Minibinder variants against a Bacteroidota cyclic nucleotide-binding domain-containing protein

The target was a cyclic nucleotide-binding domain-containing protein from Bacteroidota.

Target sequence: MENSLPLFLQQLKPLPTEDMQQINAAFEVKYFSEGEYLFKAGGVCHHMFFIVDGVLRIMAANEKGNQITYFFLKAGQLCTILKSFNEGIIAHESIQAACDVQVVVIGKHRLEELYLAFPYLKEMITQASQNTLLAKISTRNAYRGLDSAERYKLFMEQQSYIAQRVSLTDIASYLGITPQSLSRIRKNIR

Starting minibinder: MSRNQRLTRRIRRQTRRLARQAARARTSREESRLIKETIAVHKEGQALNQYVSEAAGADEDVIEQLSRLMQELVQIGRSFARDD

Every structure and outcome described here reflects a computational prediction of the interface, and none was measured in a laboratory.

The design S32L/I35N/R78F was a far poorer predicted binder than the starting sequence, which remained the baseline. On binder helix 2, Ser32 had hydrogen-bonded to target Asn141, and Ile35 had rested against target Ser138 and Asn141. On helix 3, Arg78 had lain against target Leu133. The variant could not be placed reliably on the target. Losing a hydroxyl and a branched hydrophobic side chain beside the same asparagine may have unseated helix 2, although the swaps were not tested separately.

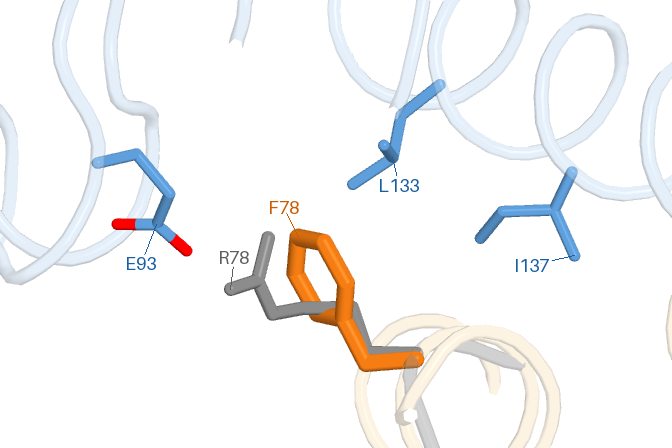
R78F laid onto the earlier pose near target Glu93, Leu133 and Ile137, with the old side chain gray, the new one orange and target residues blue. These views use one predicted model apiece and draw its polar contacts as dashes; some don't hold up in repeat predictions, and the text doesn't count them.

With N49I/S53R, computed binding went up, and the pair became part of the baseline. Both swaps lay on binder helix 2. Ser53 had made no lasting contact, whereas the longer, positively charged Arg53 formed a salt bridge with target Glu123. Binder Ile49 only grazed target Glu123 and Gln127, as the asparagine had. The added charge pair was therefore the likelier source of the gain.

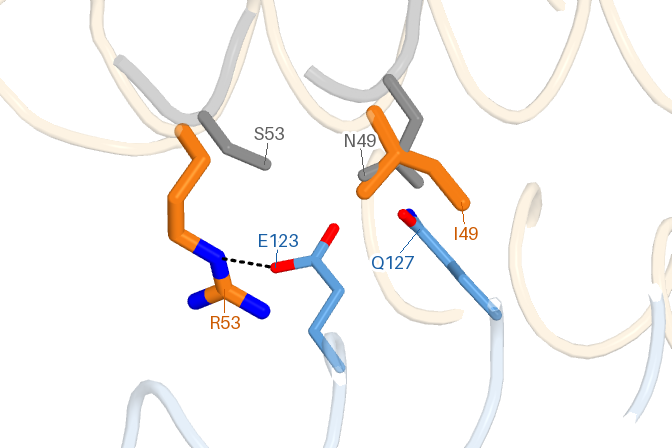
N49I/S53R beside target Glu123 and Gln127.

R78L/F80L, on binder helix 3, outperformed the baseline in silico and was carried forward. Binder Arg78, which in that baseline formed a salt bridge with target Glu93, gave way to a leucine nestled against the nonpolar target residues Phe71, Leu133 and Ile137. Binder Phe80 had only brushed target Ile137 and Arg144, while Leu80 made a backbone hydrogen bond to that arginine. Contacts also shifted elsewhere, with binder Ile39 replacing Ile35 against target Ser138 and binder Val74 reaching target Leu133. The helices may have seated better overall, but neither swap could be credited alone.

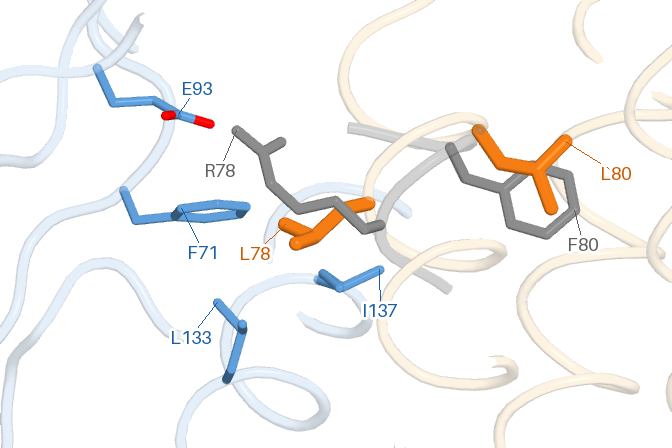
R78L/F80L with target Phe71, Glu93, Leu133 and Ile137.

E31F/R82L was predicted to be neutral and was not kept. On binder helix 2, Phe31 lay against target Arg144, where Glu31 had formed a salt bridge. On helix 3, Leu82 preserved the contact of Arg82 with target Tyr70 but lost its salt bridge to target Glu93. Binder Ala81 gained a backbone hydrogen bond to target Arg140. Either the charge pairs contributed little, or the new contacts made up for them.

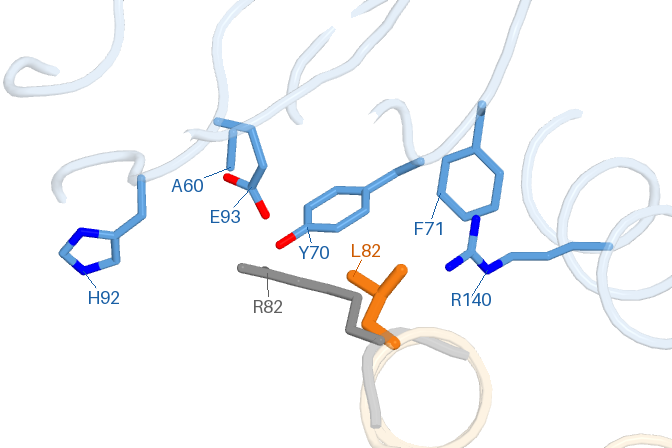
R82L near target Tyr70, Phe71, Glu93 and Arg140.

Computed binding fell sharply with M70Y/Q75W/L78M, and the baseline stood. The new aromatic residues on binder helix 3 added contacts: Tyr70 met target Gln130 and hydrogen-bonded to Asn131, while Trp75 extended from target Lys83 to Leu82 and Glu87, hydrogen-bonding to the latter. However, binder Met78 lacked the leucine's contact with target Leu133. On helix 2, Ile39 left target Leu134 and His42 lost its hydrogen bond to target Gln130. The added bulk on one helix may have disturbed the fit of its neighbor.

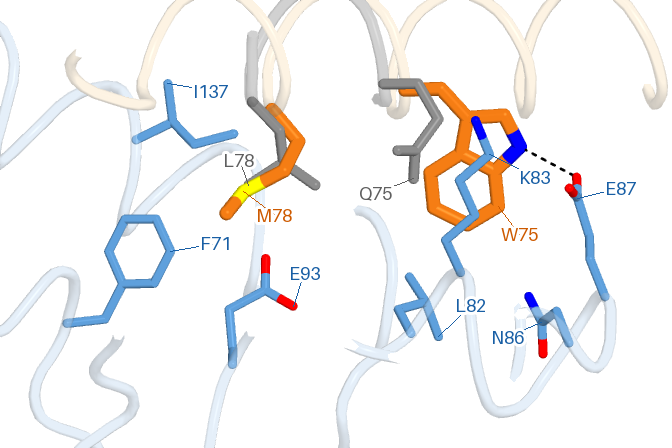
L78M and Q75W among target Phe71, Leu82, Lys83, Glu87 and Ile137.

I35R/R53Y was predicted to be strongly deleterious and was discarded. Binder Ile35 had sat against target Ile137 and Asn141, and binder Arg53 had paired with target Glu123. No dependable bound arrangement emerged for the variant. Plausibly, a long charged side chain fitted poorly in the isoleucine's partly nonpolar site, while tyrosine could not replace the salt bridge farther along helix 2.

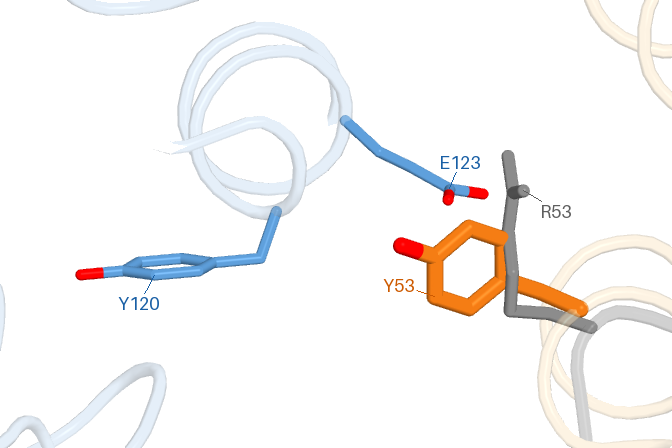
R53Y laid onto the earlier pose beside target Tyr120 and Glu123.

Q46H/L80Y left computed binding essentially unchanged, so the baseline was retained. Binder His46 kept the glutamine's contact with target Gln127 and added a hydrogen bond to target Gln130. Binder Tyr80 lost the backbone hydrogen bond to target Arg144 and only skimmed the surface. On helix 2, Glu31 gained a hydrogen bond to target Asn141 as Ser32 lost one. The gains and losses appeared to cancel.

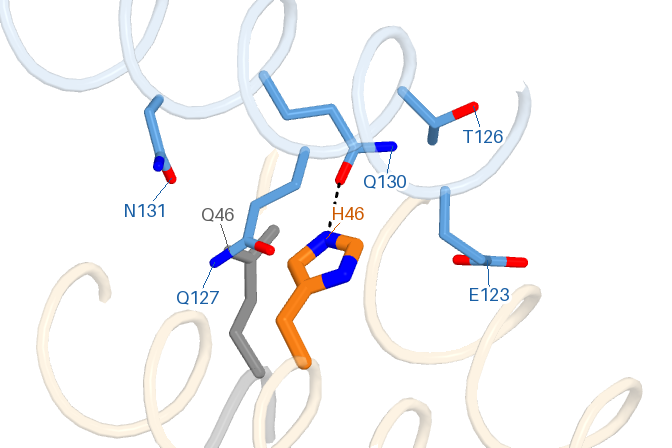
Q46H near target Gln127, Gln130 and Asn131.

The design I49L/M70K performed on a par with the baseline in silico and was set aside. Binder Ile49 had been at the fringe of target Glu123 and Gln127, and Leu49 made no persistent contact. Binder Lys70 leaned on target Gln130, which the methionine had scarcely reached. Both positions seemed peripheral enough to accept these similarly sized replacements.

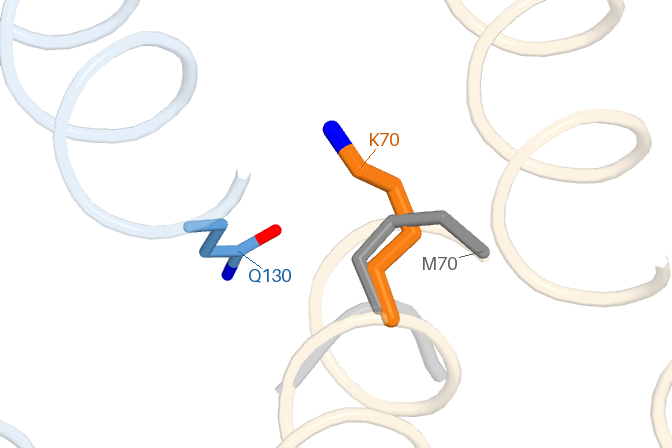
M70K beside target Gln130.

G77A/L78Y/D83R gave a better predicted binder and became the baseline. On binder helix 3, Tyr78 retained the leucine's contacts with target Phe71, Leu133 and Ile137 and also reached and hydrogen-bonded to target Glu93, as suits a ring with a polar tip. Binder Ala77 lightly touched target Leu134 and Ile137, and position 83 had no stable contact before or after. Binder Ala81 gained a backbone hydrogen bond to target Arg140, while binder Val74 left target Leu133. The tyrosine was the most visible change but not necessarily the cause: alanine may have steadied the helix relative to glycine, and removing an acidic residue altered the local charge.

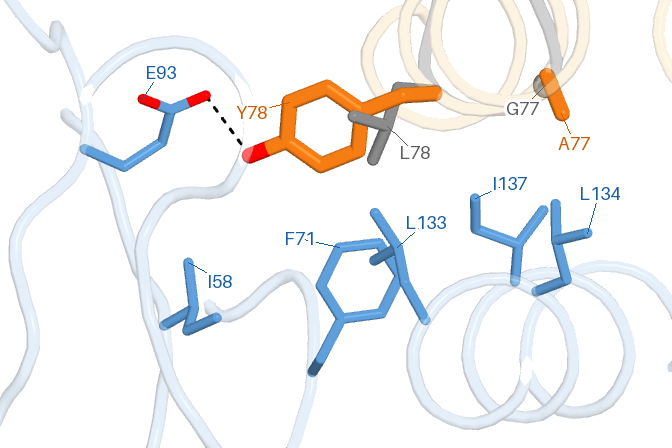
L78Y and G77A with target Phe71, Glu93, Leu133, Leu134 and Ile137.

M70E/Q71R had no appreciable effect on computed binding and was not adopted. These adjacent positions on binder helix 3 made only glancing contact with target Gln130, both before and after the swaps. Neither new charge found a partner on the target, which probably explained the indifference.

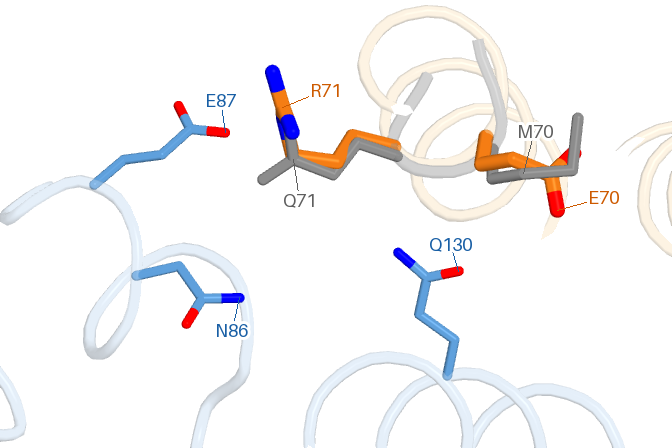
M70E/Q71R near target Asn86, Glu87 and Gln130.

A77F/A81Q underperformed by a wide margin in silico and was rejected. Binder Ala77 had lain close to target Leu134 and Ile137, and binder Ala81 had rested on target Ile137 with a backbone hydrogen bond to target Arg140. The variant yielded no trustworthy placement. The small alanines probably let helix 3 approach the target helix closely, leaving too little room for one or both larger side chains.

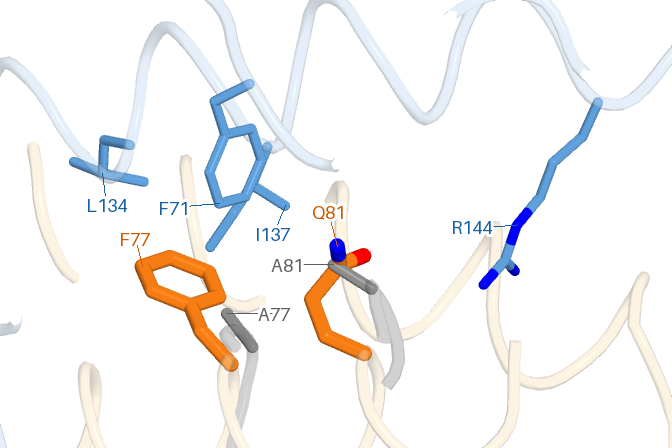
A77F/A81Q with target Phe71, Leu134, Ile137 and Arg144.

M70V/A77I was a poorer predicted binder, and the baseline again stood. Binder Val70 remained marginal to target Gln130. Binder Ile77 pressed on target Leu134 and Ile137 more fully than alanine had, but binder Ile39 and Val74 lost contact with that leucine, and binder Tyr78 with that isoleucine. A new hydrogen bond from binder Arg82 to the backbone of target Ala61 evidently did not compensate. The branched side chain at 77 may have acted as a wedge, consistent with the design carrying phenylalanine there.

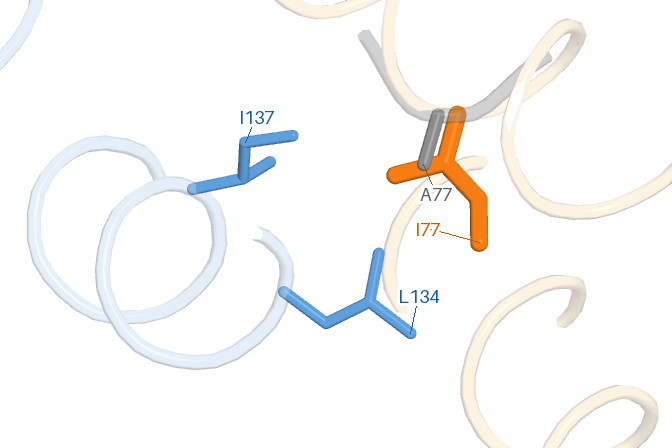
A77I against target Leu134 and Ile137.

Computed binding held steady with Y78F/A81S, which was not carried forward. Binder Phe78 stayed against target Phe71, Glu93 and Ile137, but lacked the tyrosine's hydrogen bond to Glu93 and its contact with target Leu133. Binder Ser81 reproduced the alanine's contacts with target Ile137 and Arg140. The tyrosine hydroxyl thus seemed dispensable, and a small polar residue was tolerated at 81. The result also suggested that the failure of S32L/I35N/R78F arose on helix 2, though in a different background.

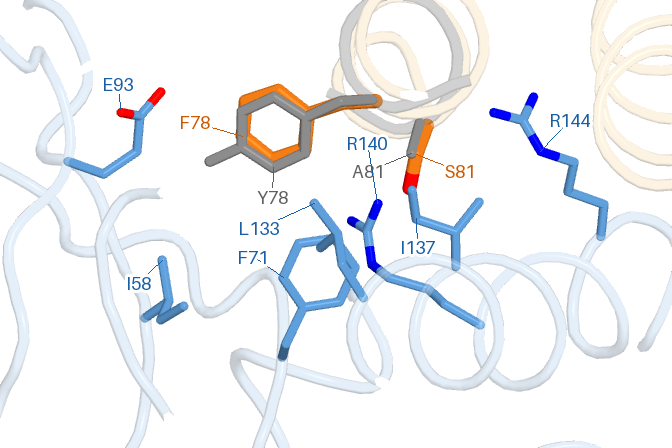
Y78F/A81S near target Phe71, Glu93, Leu133, Ile137 and Arg140.

I49Q/V74L was predicted to be neutral, leaving the baseline in place. Binder Gln49 hardly reached target Gln127. Binder Leu74 kept the valine's contacts with target Gln130 and Leu134 and added target Leu133, but binder Ile39 lost its hold on target Leu134. The larger side chain appeared to redistribute hydrophobic packing between the binder helices without improving it.

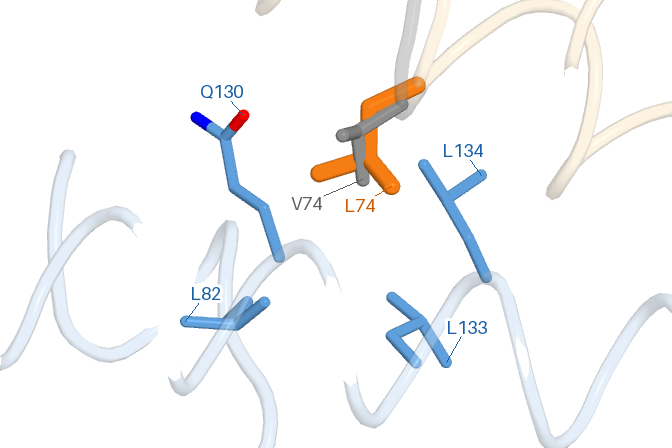
V74L among target Leu82, Gln130, Leu133 and Leu134.

Q71R/Y78E roughly matched the baseline in silico and was not retained. Binder Arg71 stayed at the edge of target Gln130. Binder Glu78 gave up the tyrosine's packing and hydrogen bond and placed a negative charge near target Glu93. Meanwhile, binder Gln75 moved from target Lys83 to a hydrogen bond with target Glu87, and binder Arg82 settled against target Glu93. The contacts did not readily explain why this cost so little, and the result cautioned against treating hydrophobic packing at 78 as essential.

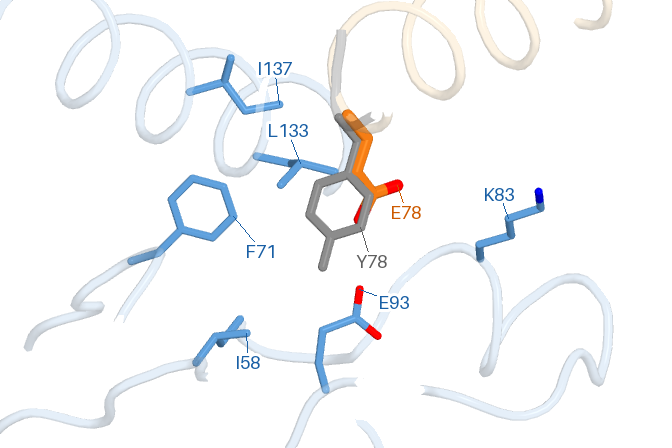
Y78E near target Phe71, Lys83, Glu93, Leu133 and Ile137.

Q75D/R82M was neither a better nor a poorer predicted binder, and the baseline was kept. Binder Asp75 added a salt bridge to the existing contact with target Lys83, but also approached the like-charged target Glu87. Binder Met82 exchanged the salt bridge with target Glu93 for broader packing across target Tyr70, Phe71 and Glu93, plus a backbone hydrogen bond to that tyrosine. Each swap plausibly balanced a gain against a cost.

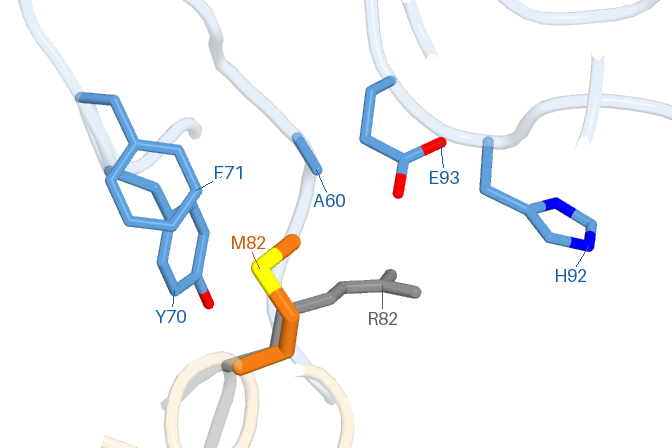
R82M beside target Tyr70, Phe71, His92 and Glu93.

With Q71I/R82W/D84E, computed binding stayed about level, and the swaps were dropped. Binder Ile71 remained peripheral. Binder Trp82 lost the salt bridge to target Glu93 but spread over target Tyr70, Phe71, Ile137 and Arg140. At the same time, binder Tyr78 left target Phe71, and binder Ala81 lost its backbone hydrogen bond. At the binder's terminus, Glu84 did not maintain the contacts of Asp84 with target Arg140 and Arg144. The large indole seemed to gain surface at its neighbors' expense.

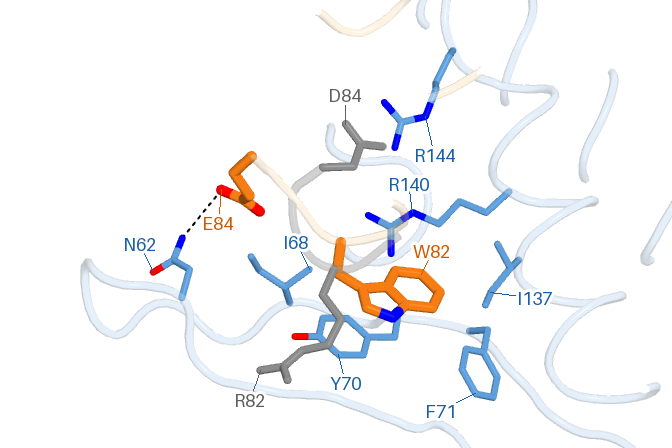
R82W and D84E with target Tyr70, Phe71, Ile137, Arg140 and Arg144.

Q71E/R82M was likewise neutral in silico and did not replace the baseline. Binder Glu71, like the glutamine, merely brushed target Gln130. Binder Met82 again lay across target Tyr70, Phe71 and Glu93, and target Arg144 gained a backbone hydrogen bond from binder Ser28 and a salt bridge with binder Asp84. The agreement between the methionine designs suggested that the salt bridge from position 82 was replaceable.

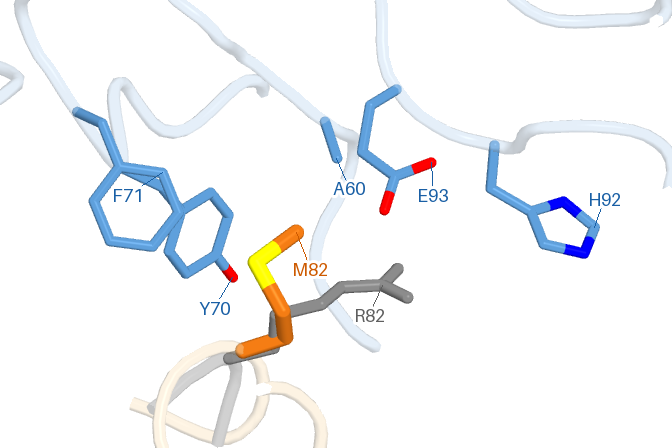
R82M near target Ala60, Tyr70, Phe71 and Glu93.

The best design overall was the baseline established by G77A/L78Y/D83R. It differed from the start by N49I/S53R/G77A/R78Y/F80L/D83R and was a far better predicted binder, with a confidently modelled interface.

Final minibinder: MSRNQRLTRRIRRQTRRLARQAARARTSREESRLIKETIAVHKEGQALIQYVREAAGADEDVIEQLSRLMQELVQIAYSLARRD

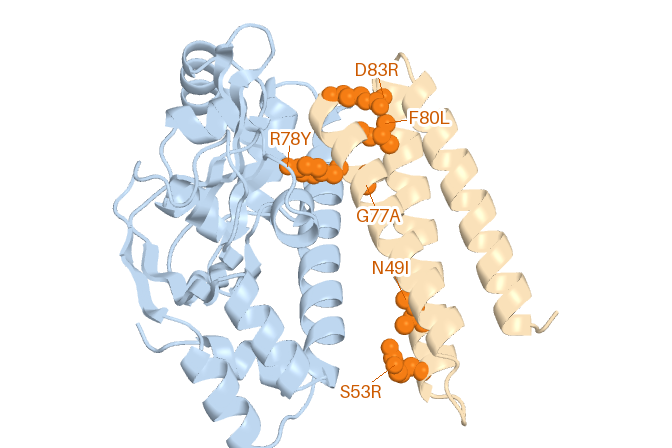
The whole final complex, with the target pale blue, the binder pale orange and the side chains that differ from the start as orange spheres.

Taken together, the predictions favored a binder whose helices 2 and 3 both lay closely along the target's helical surface from Glu123 to Arg144. On binder helix 2, this meant branched hydrophobic residues at 35 and 39, facing target Leu134, Ile137, Ser138 and Asn141. These were flanked by hydrogen-bonding side chains at 32 and 42, for target Asn141 and Gln130, and by arginine at 53, opposite target Glu123. On binder helix 3, the favored pattern was valine or leucine at 74, alanine at 77, and alanine or serine at 81, with backbone hydrogen bonds from 80 and 81 to target Arg144 and Arg140. Tyrosine or phenylalanine at binder position 78 covered the patch around target Phe71 and Ile137, although glutamate was tolerated there. Binder positions 49, 71 and 82 accepted varied chemistry.

The predictions disfavored designs with polar or charged replacements for binder Ile35, bulky residues at 77 and 81, or large aromatics at both 70 and 75, though each of these was tested alongside other swaps. Extra contact from a larger side chain brought no predicted benefit when it came with the loss of neighboring contacts, particularly those with target Leu134.